The target is a zinc ABC transporter substrate-binding protein from Spirochaetales.

Target sequence: MKKITLVLLFLLLLFSCSKKEVIDDKLIITATNFPCYDAARAVFGDKADIRMILPFGGESHSYEPTSDDIIRIMSSDLFIFTGGESETYVEKILSSLDDSVNTFALIDNVSILLIESEEGIIQSEEEEEEEVFDEHVWTSLSNEIEIISNLYEEAISLDPANSSYYKANAEEYIERLSILRDSFQEIINNSERKTLVVTDRFPLACFAYEFGLDHIAAFPGCVAESEASAKTIASLIDYVKENNIPAVMHMELANTLLSEVVSQETGCKILEFNSCHNVSRREGLAGVTYISLMENNLDVLREALN

Starting minibinder: GDEELKKRYPYLTDDEVFRLRLLLMLQPVIQAFRDNGDPDAEKESDKEVARMVERDYAELLRINEERRRQS

Co-folded model of the target and the binder:
């Protein structure tokens, strides 16, 4: 009677530990914005609980993290962020993180990293400084491939038991990204025009660099201090007329005021080019991916550049 | 259009009159968004366009007046 009861009690303890382990198998991942969220989703799949801090449809420039956001970051296995100036709150959080929280900055995991200046590409290790990096590194498809590859290495370090699953996910996504990059290259190689005409700020510097594109934008510079001017808009209208530009582009989630004026003055079409910085609430709930957004951009470029 | 604006602001160049017309085209569109209660009318980008319109319109009027006094 006592020996059977002790054995049953010991078996119950073992069974309880096993149930606990199965329940706690998911990694906890926190991402600041959509590019970080999508990359994590692509690699980690259903082996992680992935949350984006920036709400779908929200503006990243003005977002302030809540107490719940900070608690989530501090309890995460992996914290994924861009590393640019729009995420100034991240530096403060990083300084207070426990060593148990692993971090992944997009800008540290790419080969194409540009400075917001007219002087071209400057290697990051040579720059001590006051200069502002263009944080939109995910707009380069080559950078996105590197991000997925480096995030795969992070995944197998964090969770080696699922390494085959992470490898299959990463390889599939990289193959799709490579096909997409080749598709953009072919469209651009065959296009009549090589200049992007944008009635917005220009967040596509890394994309343009990768494919050898020029641009004209309604807002001078990429920094927040640069303001639109009637002179710049007038010059853009003159360029559209003089070069018979078929379409101007605005970014996702932006107003259309300037594009409507340009279209009214010139007769050009208005298109939306998605920079993939965020998605609408509807798109987020529908499970829209970076790849699906960039696939839509293929048709936009065919029309804009021809 | 531009002919009417040139009569009212005769010390502006043709380019400056064109810019003034663009600014005047933007005003009713911004106002229509605000009047309809559109939540997008309060976006930061809408505020930036509104600031540009106010600033550059005032500057063009100031330039015309300065040139008038010097003529």
């Amino acid at each position: 009677m006592k020996k059977i009861t002790l054995v049953l009690l010991f078996l119950l303890l073992l069974f309880s530990c096993s149930k606990k382990e199965v329940i706690d198998d998911k990694l906890i991942i926190t991402a600041t914005n959509f590019p970080c969220y999508d990359a994590a989703r692509a690699v980690f799949g259903d082996k992680a609980d992935i949350r984006m801090i920036l709400p779908f449809g929200g503006e990243s420039h003005s977002y302030e993290p809540t107490s719940d956001d900070i608690i989530r970051i501090m309890s995460s296995d992996l914290f994924i962020f861009t590393g640019g100036e729009s995420e100034t709150y991240v530096e403060k959080i990083l300084s207070s993180l426990d060593d148990s929280v692993n971090t992944f900055a997009l800008i540290d995991n790419v080969s194409i990293l540009l400075i917001e200046s007219e002087e071209g590409i400057i290697q990051s290790e040579e720059e001590e400084e006051e200069e502002v990096f263009d944080e939109h590194v995910w707009t380069s498809l080559s950078n996105e491939i590197e991000i997925i590859s480096n995030l795969y290495e992070e995944a197998i370090s964090l969770d080696p038991a699922n390494s085959s699953y992470y490898k299959a996910n990463a390889e599939e996504y990289i193959e799709r990204l490579s096909i997409l990059r080749d598709s953009f290259q072919e469209i651009i190689n065959n296009s009549e025009r090589k200049t992007l005409v944008v009635t917005d700020r220009f967040p596509l510097a890394c994309f343009a660099y990768e494919f050898g594109l020029d641009h004209i934008a309604a807002f001078p510079g990429c920094v927040a201090e640069s303001e639109a001017s009637a002179k710049t808009i007038a010059s853009l209208i003159d360029y559209v007329k003089e070069n018979n530009i078929p379409a101007v582009m605005h970014m996702e989630l932006a107003n259309t005021l300037l594009s409507e004026v340009v279209s009214q003055e010139t007769g050009c079409k208005i298109l939306e080019f998605n920079s993939c910085h965020n998605v609408s609430r509807r798109e987020g709930l529908a499970g829209v991916t970076y790849i699906s957004l960039m696939e839509n951009n293929l048709d936009v470029l065919r029309e804009a550049l021809n | 259009g531009d002919e009417e604006l040139k009569k009212r602001y005769p010390y502006l160049t043709d380019d400056e009159v064109f810019r003034l017309r663009l600014l005047l085209m933007l005003q009713p569109v911004i106002q229509a968004f605000r009047d309809n209660g559109d939540p997008d009318a309060e976006k930061e980008s809408d505020k930036e366009v509104a600031r540009m319109v106010e600033r550059d319109y005032a500057e063009l009027l100031r330039i015309n007046e300065e040139r008038r006094r010097q003529s």

Every structure here is predicted, and every binding outcome is computed from those models rather than measured.

The first variant changes binder Glu48 to Ile and Asp56 to Met, both in helix 3. Glu48 forms a salt bridge with target Arg201, while Asp56 rests against target Ala230 and hydrogen-bonds to its backbone. With both mutations in place, predicted binding falls. The binder has no reliable placement, plausibly because hydrophobic side chains cannot replace those polar links, though the two effects cannot be separated.

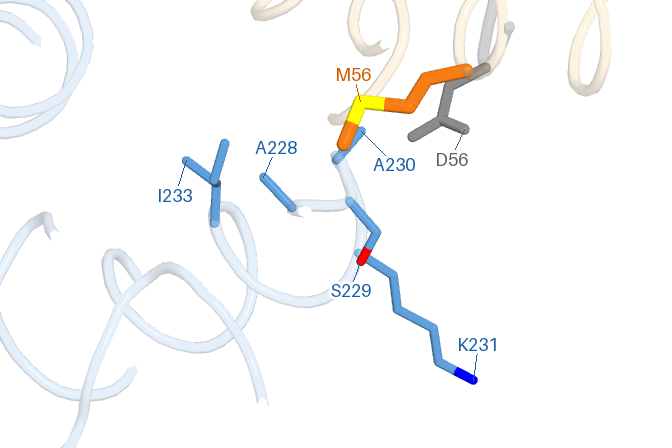
Asp56 to Met, overlaid on the earlier pose, with the old side chain gray, the new one orange, and target residues including Ser229, Ala230 and Lys231 blue. Only one of the repeated predictions is pictured each time, with dashes for its possible hydrogen bonds; the text goes by what most predictions agree on, which may be fewer bonds.

Again from the start, Phe18 goes to Met in helix 2 and Val49 to Met in helix 3. Phe18 lies against target Ala234 and Ile237, and Val49 against target Leu257 and Leu258. The computed outcome for the pair is a loss. The pose is uncertain; flexible methionine may fit one or both hydrophobic patches less well.

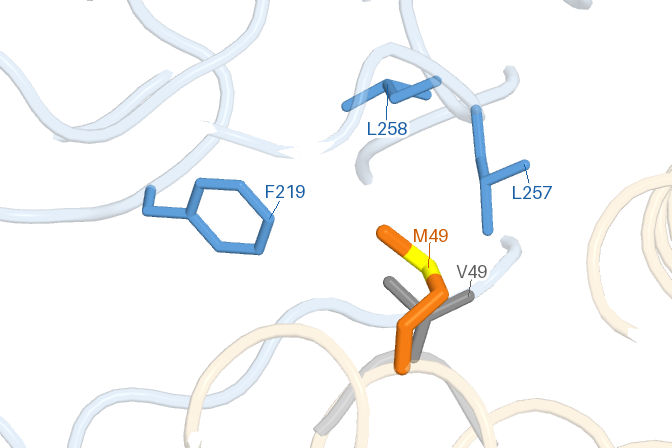
Val49 to Met, beside target Phe219, Leu257 and Leu258.

Leu22 to Phe alters a helix 2 residue nestled among target Ile233, Ala234, Ile237 and Glu265. Predicted engagement is reduced relative to the start, which remains the current lead. No dependable pose emerges, and I suspect the ring is too bulky for that space.

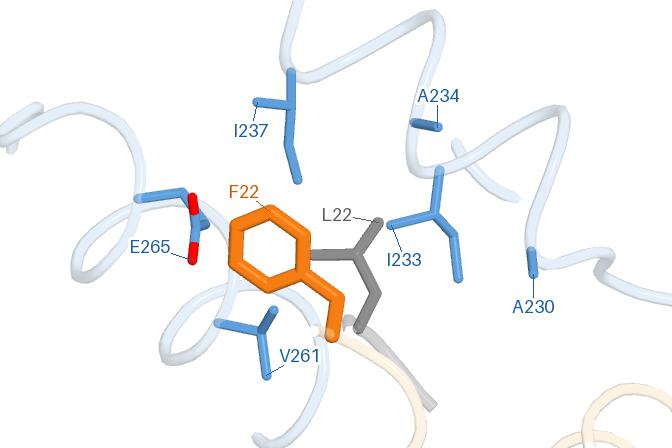
Leu22 to Phe, overlaid on the earlier pose, with target Ile233, Ala234, Ile237 and Glu265.

Arg19 to Gln changes a helix 2 residue that touches target Ala230 and Lys231. All told, this variant is predicted to bind far more strongly, and it becomes the current lead. Glutamine keeps both contacts, so the likely benefit is removing a positive charge beside the target's lysine.

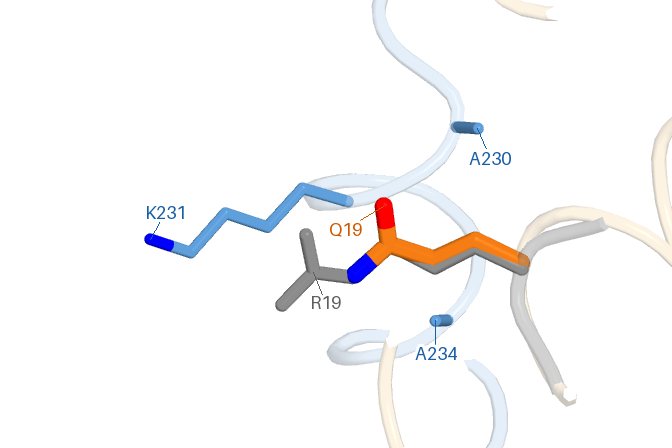
Arg19 to Gln, beside target Ala230, Lys231 and Ala234.

On that background comes Glu44 to Val, at a helix 3 position with a backbone hydrogen bond to target Glu59. With valine in place, modelled binding falls sharply. The binder cannot be placed with confidence. A backbone bond need not depend on the side chain, so the contacts leave this unexplained, although valine's poor helix propensity could matter.

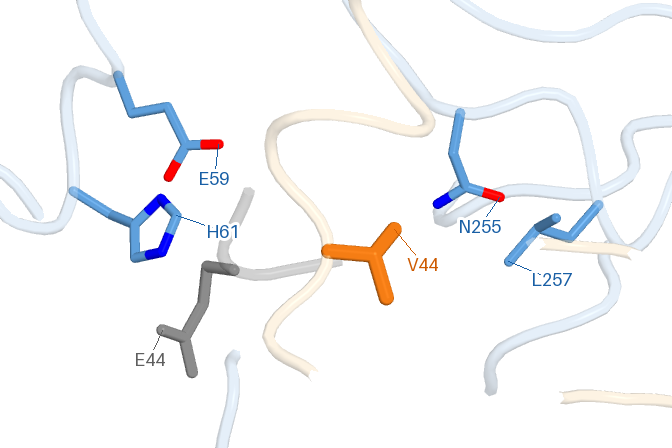
Glu44 to Val, overlaid on the earlier pose, with target Glu59, His61 and Asn255.

The next variant combines Phe33 to Tyr in helix 2 with Asp46 to Phe in helix 3. In the current lead, Phe33 has no persistent target contact, while Asp46 touches and hydrogen-bonds to target Asn255. The predicted outcome is a gain, and both mutations are carried forward. Tyr33 grazes target Thr256 and Leu257, Phe46 leans on that same leucine, and binder Ser45 gains backbone hydrogen bonds to target Glu59 and Asn255. Better burial of the leucine is a reasonable explanation, but neither mutation can be credited alone.

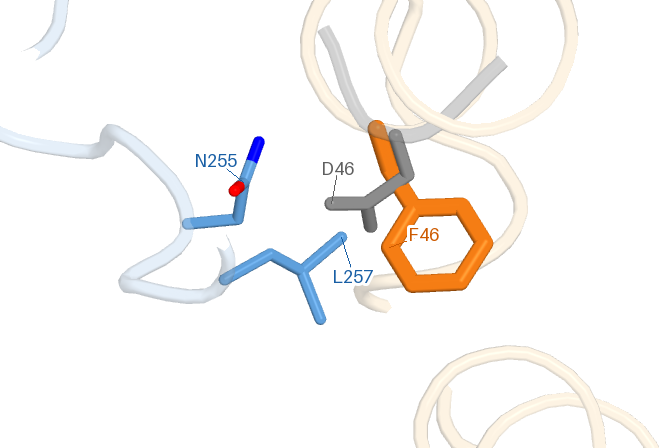
Asp46 to Phe, beside target Asn255 and Leu257.

Asp56 to Thr revisits the binder residue that hydrogen-bonds to the backbone of target Ala230. Computed engagement is greatly reduced relative to the current lead. The binder adopts another pose, with Thr56 making no lasting contact. As methionine also featured in a loss here, the backbone interaction probably favors aspartate's carboxylate.

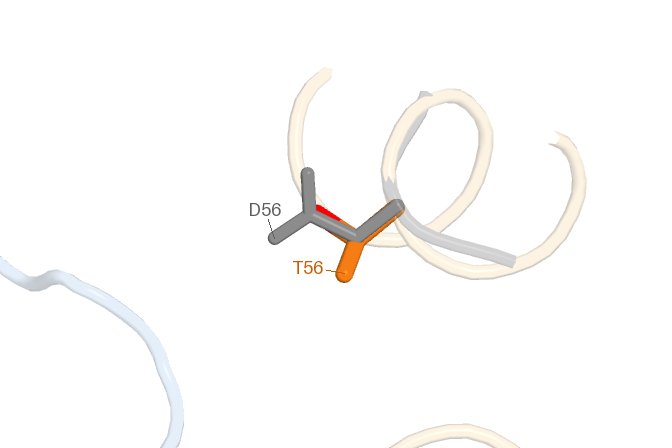
Asp56 to Thr, with the old binder overlaid on the new pose and no target residue near enough to draw.

Gln19 to Ser shortens the binder side chain lying against target Ala230 and Lys231. Overall, this variant is expected to bind much more weakly. Serine keeps the alanine contact but loses the lysine, suggesting that reach matters here as well as charge.

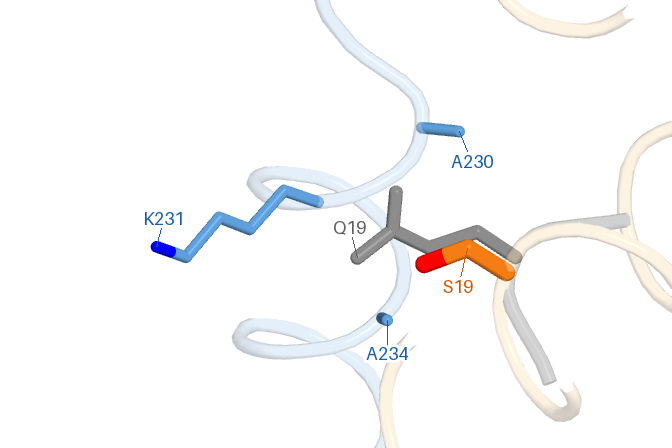
Gln19 to Ser, beside target Ala230, Lys231 and Ala234.

In helix 3, Glu48 to Ile is now paired with Arg55 to Asn. Glu48 bridges to target Arg201, while Arg55 forms a salt bridge with target Glu227 and a hydrogen bond to the backbone of target Ala228. With these in place, predicted binding drops steeply. No trustworthy pose results, probably reflecting the removal of one or both charge pairs.

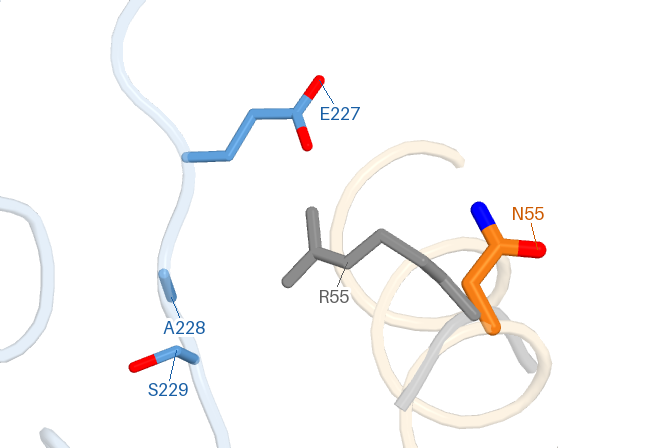
Arg55 to Asn, overlaid on the earlier pose, with target Glu227, Ala228 and Ser229.

Another variant takes Met25 to Ile and Arg55 to Met. Met25, in helix 2, lies along target Gln264 and Glu265, and Arg55 holds target Glu227 and Ala228. Against the current lead, the computed outcome is a large loss. The placement is again unresolved. Methionine cannot reproduce arginine's polar bonds, but the shorter, branched Ile25 may also contribute.

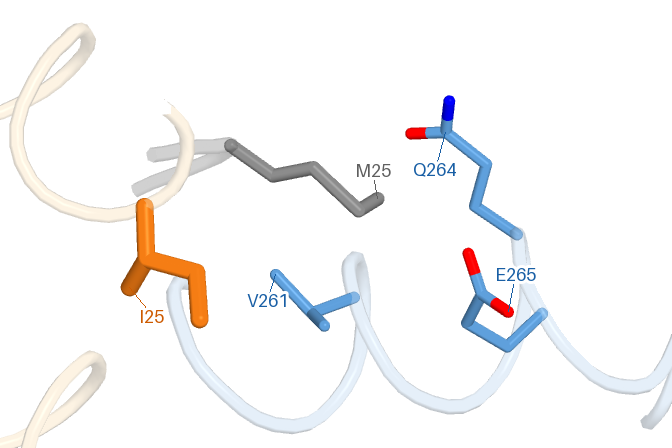
Met25 to Ile, overlaid on the earlier pose, with target Val261, Gln264 and Glu265.

Tyr33 to Arg puts a charge where the binder only brushes target Thr256 and Leu257. The modelled effect is much weaker engagement. The binder shifts to a pose in which Arg33 forms a salt bridge with target Asp68. An aromatic ring may suit the original site's hydrophobic edge better.

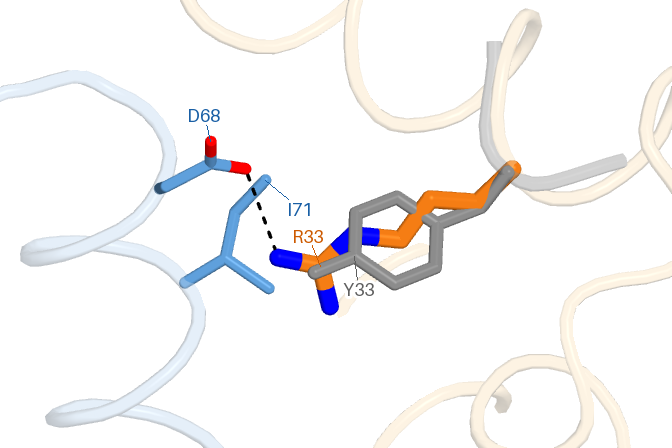
Tyr33 to Arg, with the old binder overlaid on the new pose, near target Asp68 and Ile71.

Gln19 to Asp introduces an acid where the binder meets target Ala230 and Lys231. All told, the variant is predicted to bind far more weakly. It finds no convincing pose, so a charge opposite to the lysine's is apparently insufficient. Taken with arginine and serine, this points to a neutral, fairly long side chain.

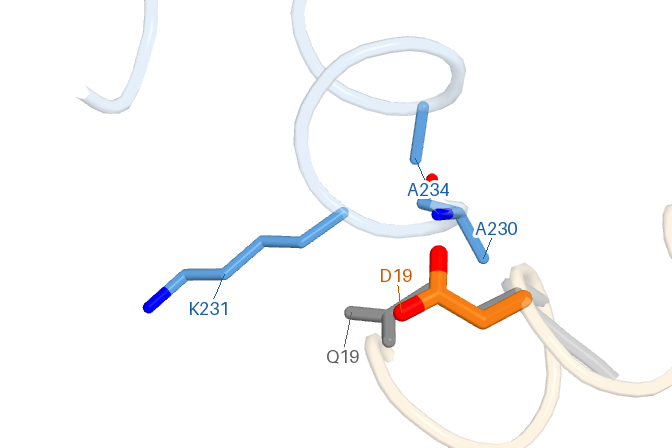
Gln19 to Asp, overlaid on the earlier pose, with target Ala230, Lys231 and Ala234.

Phe46 to Tyr adds a hydroxyl to the binder ring resting on target Leu257. With tyrosine in place, computed binding falls a long way. The binder docks differently, with Tyr46 against target Ile71 and Ser75. Perhaps the original pose would bury the hydroxyl without a partner.

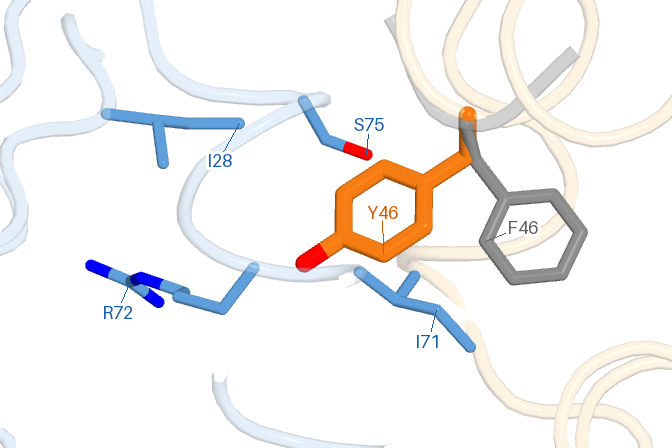
Phe46 to Tyr, with the old binder overlaid on the new pose, near target Ile71, Arg72 and Ser75.

Leu26 to Tyr enlarges a helix 2 residue contacting target Leu257, Leu258 and Val261. The predicted outcome against the current lead is a loss. Tyrosine keeps those neighbors and binder Met25 picks up target Val261, but binder Ser45 loses its backbone hydrogen bond to target Glu59. The larger, more polar ring may subtly unseat the helices.

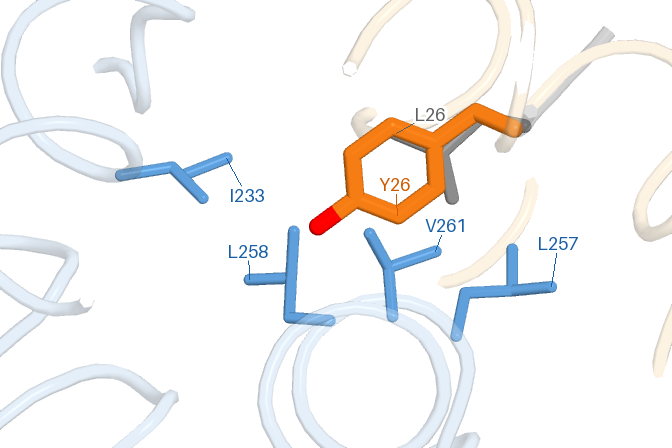
Leu26 to Tyr, among target Ile233, Leu257, Leu258 and Val261.

Arg21 to His changes the helix 2 residue that forms a salt bridge with target Glu265. Predicted engagement is sharply reduced. The pose changes and His21 has no consistent partner, presumably because a shorter, mostly neutral side chain cannot sustain the bridge.

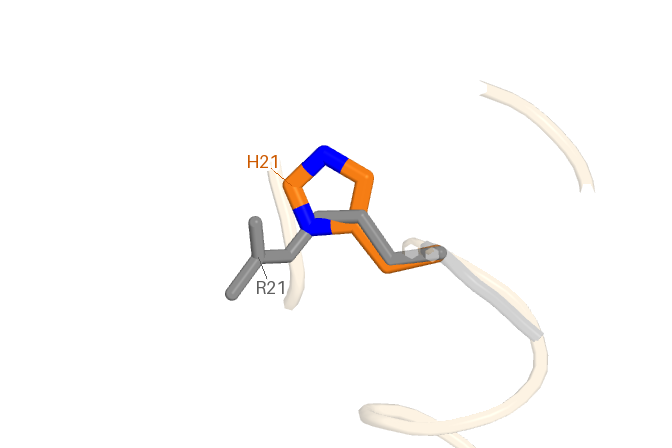
Arg21 to His, with the old binder overlaid on the new pose and no target residue near enough to draw.

Ser45 to Arg and Met52 to Ser come together in helix 3. Ser45 has backbone hydrogen bonds to target Glu59 and Asn255, and Met52 covers target Ala228 and Ser229. Overall, this variant is modelled to bind much more weakly. In its altered pose, Arg45 contacts target Ser75 and forms a salt bridge with target Asp77, while Ser52 skims target Asp98. Crowding by arginine, the loss of methionine's packing, or both could be responsible.

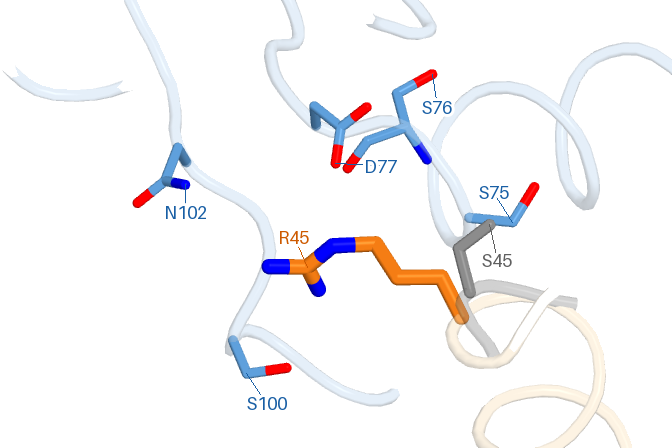
Ser45 to Arg, with the old binder overlaid on the new pose, near target Ser75, Ser76 and Asp77.

Val29 to Lys lengthens a helix 2 residue that makes only glancing contact with target Leu257. With lysine in place, predicted binding rises, and this becomes the current lead. Lys29 forms a salt bridge with target Glu260 and lies against target Val261. Binder Met25 also gains that valine and binder Tyr33 settles onto target Leu257, though binder Ser45 gives up its backbone bond to target Asn255. Lysine probably suits the spot because its aliphatic stem covers hydrophobic surface while its tip reaches the acid.

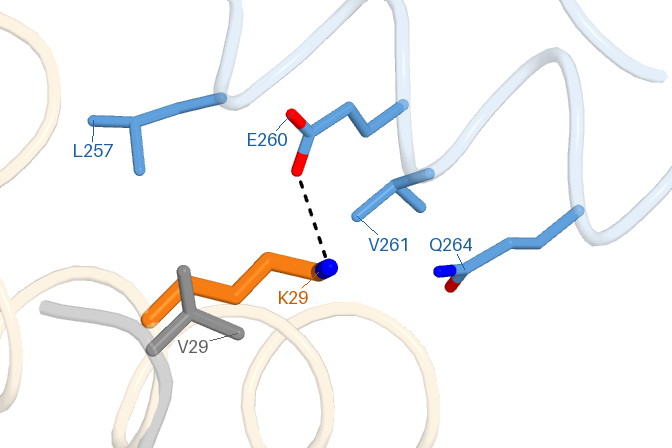
Val29 to Lys, beside target Leu257, Glu260, Val261 and Gln264.

The best design overall therefore carries Arg19 to Gln, Val29 to Lys, Phe33 to Tyr and Asp46 to Phe. It is predicted to bind far better than the start, with a confidently modelled interface.

Final sequence: GDEELKKRYPYLTDDEVFQLRLLLMLQPKIQAYRDNGDPDAEKESFKEVARMVERDYAELLRINEERRRQS

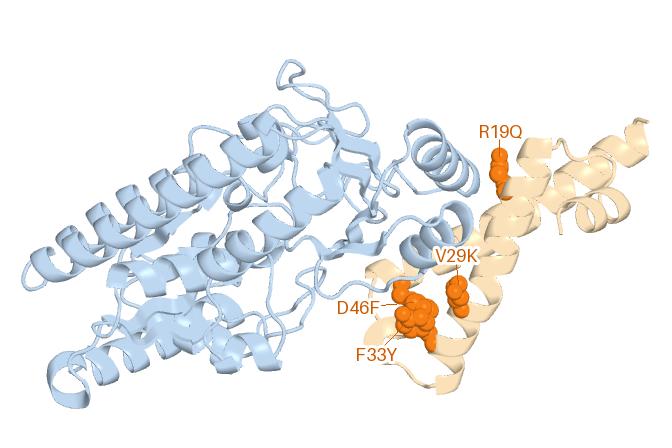
The final complex, with the target pale blue, the binder pale orange, and side chains that differ from the start as orange spheres.

For this target, the predictions favor two binder helices presenting a closely fitted hydrophobic face. Binder Phe18 and Leu22 cover target Ala234 and Ile237, while binder Leu26, Ile30, Tyr33, Phe46 and Val49 gather around target Leu257. Binder Met25 and Met52 extend the packing toward target Val261 and Ala228, respectively.

Around that face, the models favor complementary charges: binder Arg21, Lys29, Glu48 and Arg55 pair with target Glu265, Glu260, Arg201 and Glu227, in that order, although the last two pairs are tested only in double mutants. They also prefer aspartate at binder position 56, against the backbone of target Ala230, and neutral glutamine at position 19, beside target Lys231. They argue against aromatic rings at binder positions 22 and 26, a charged or short residue at 19, arginine at 33, valine at 44, a ring hydroxyl at 46, and giving up the surrounding salt bridges.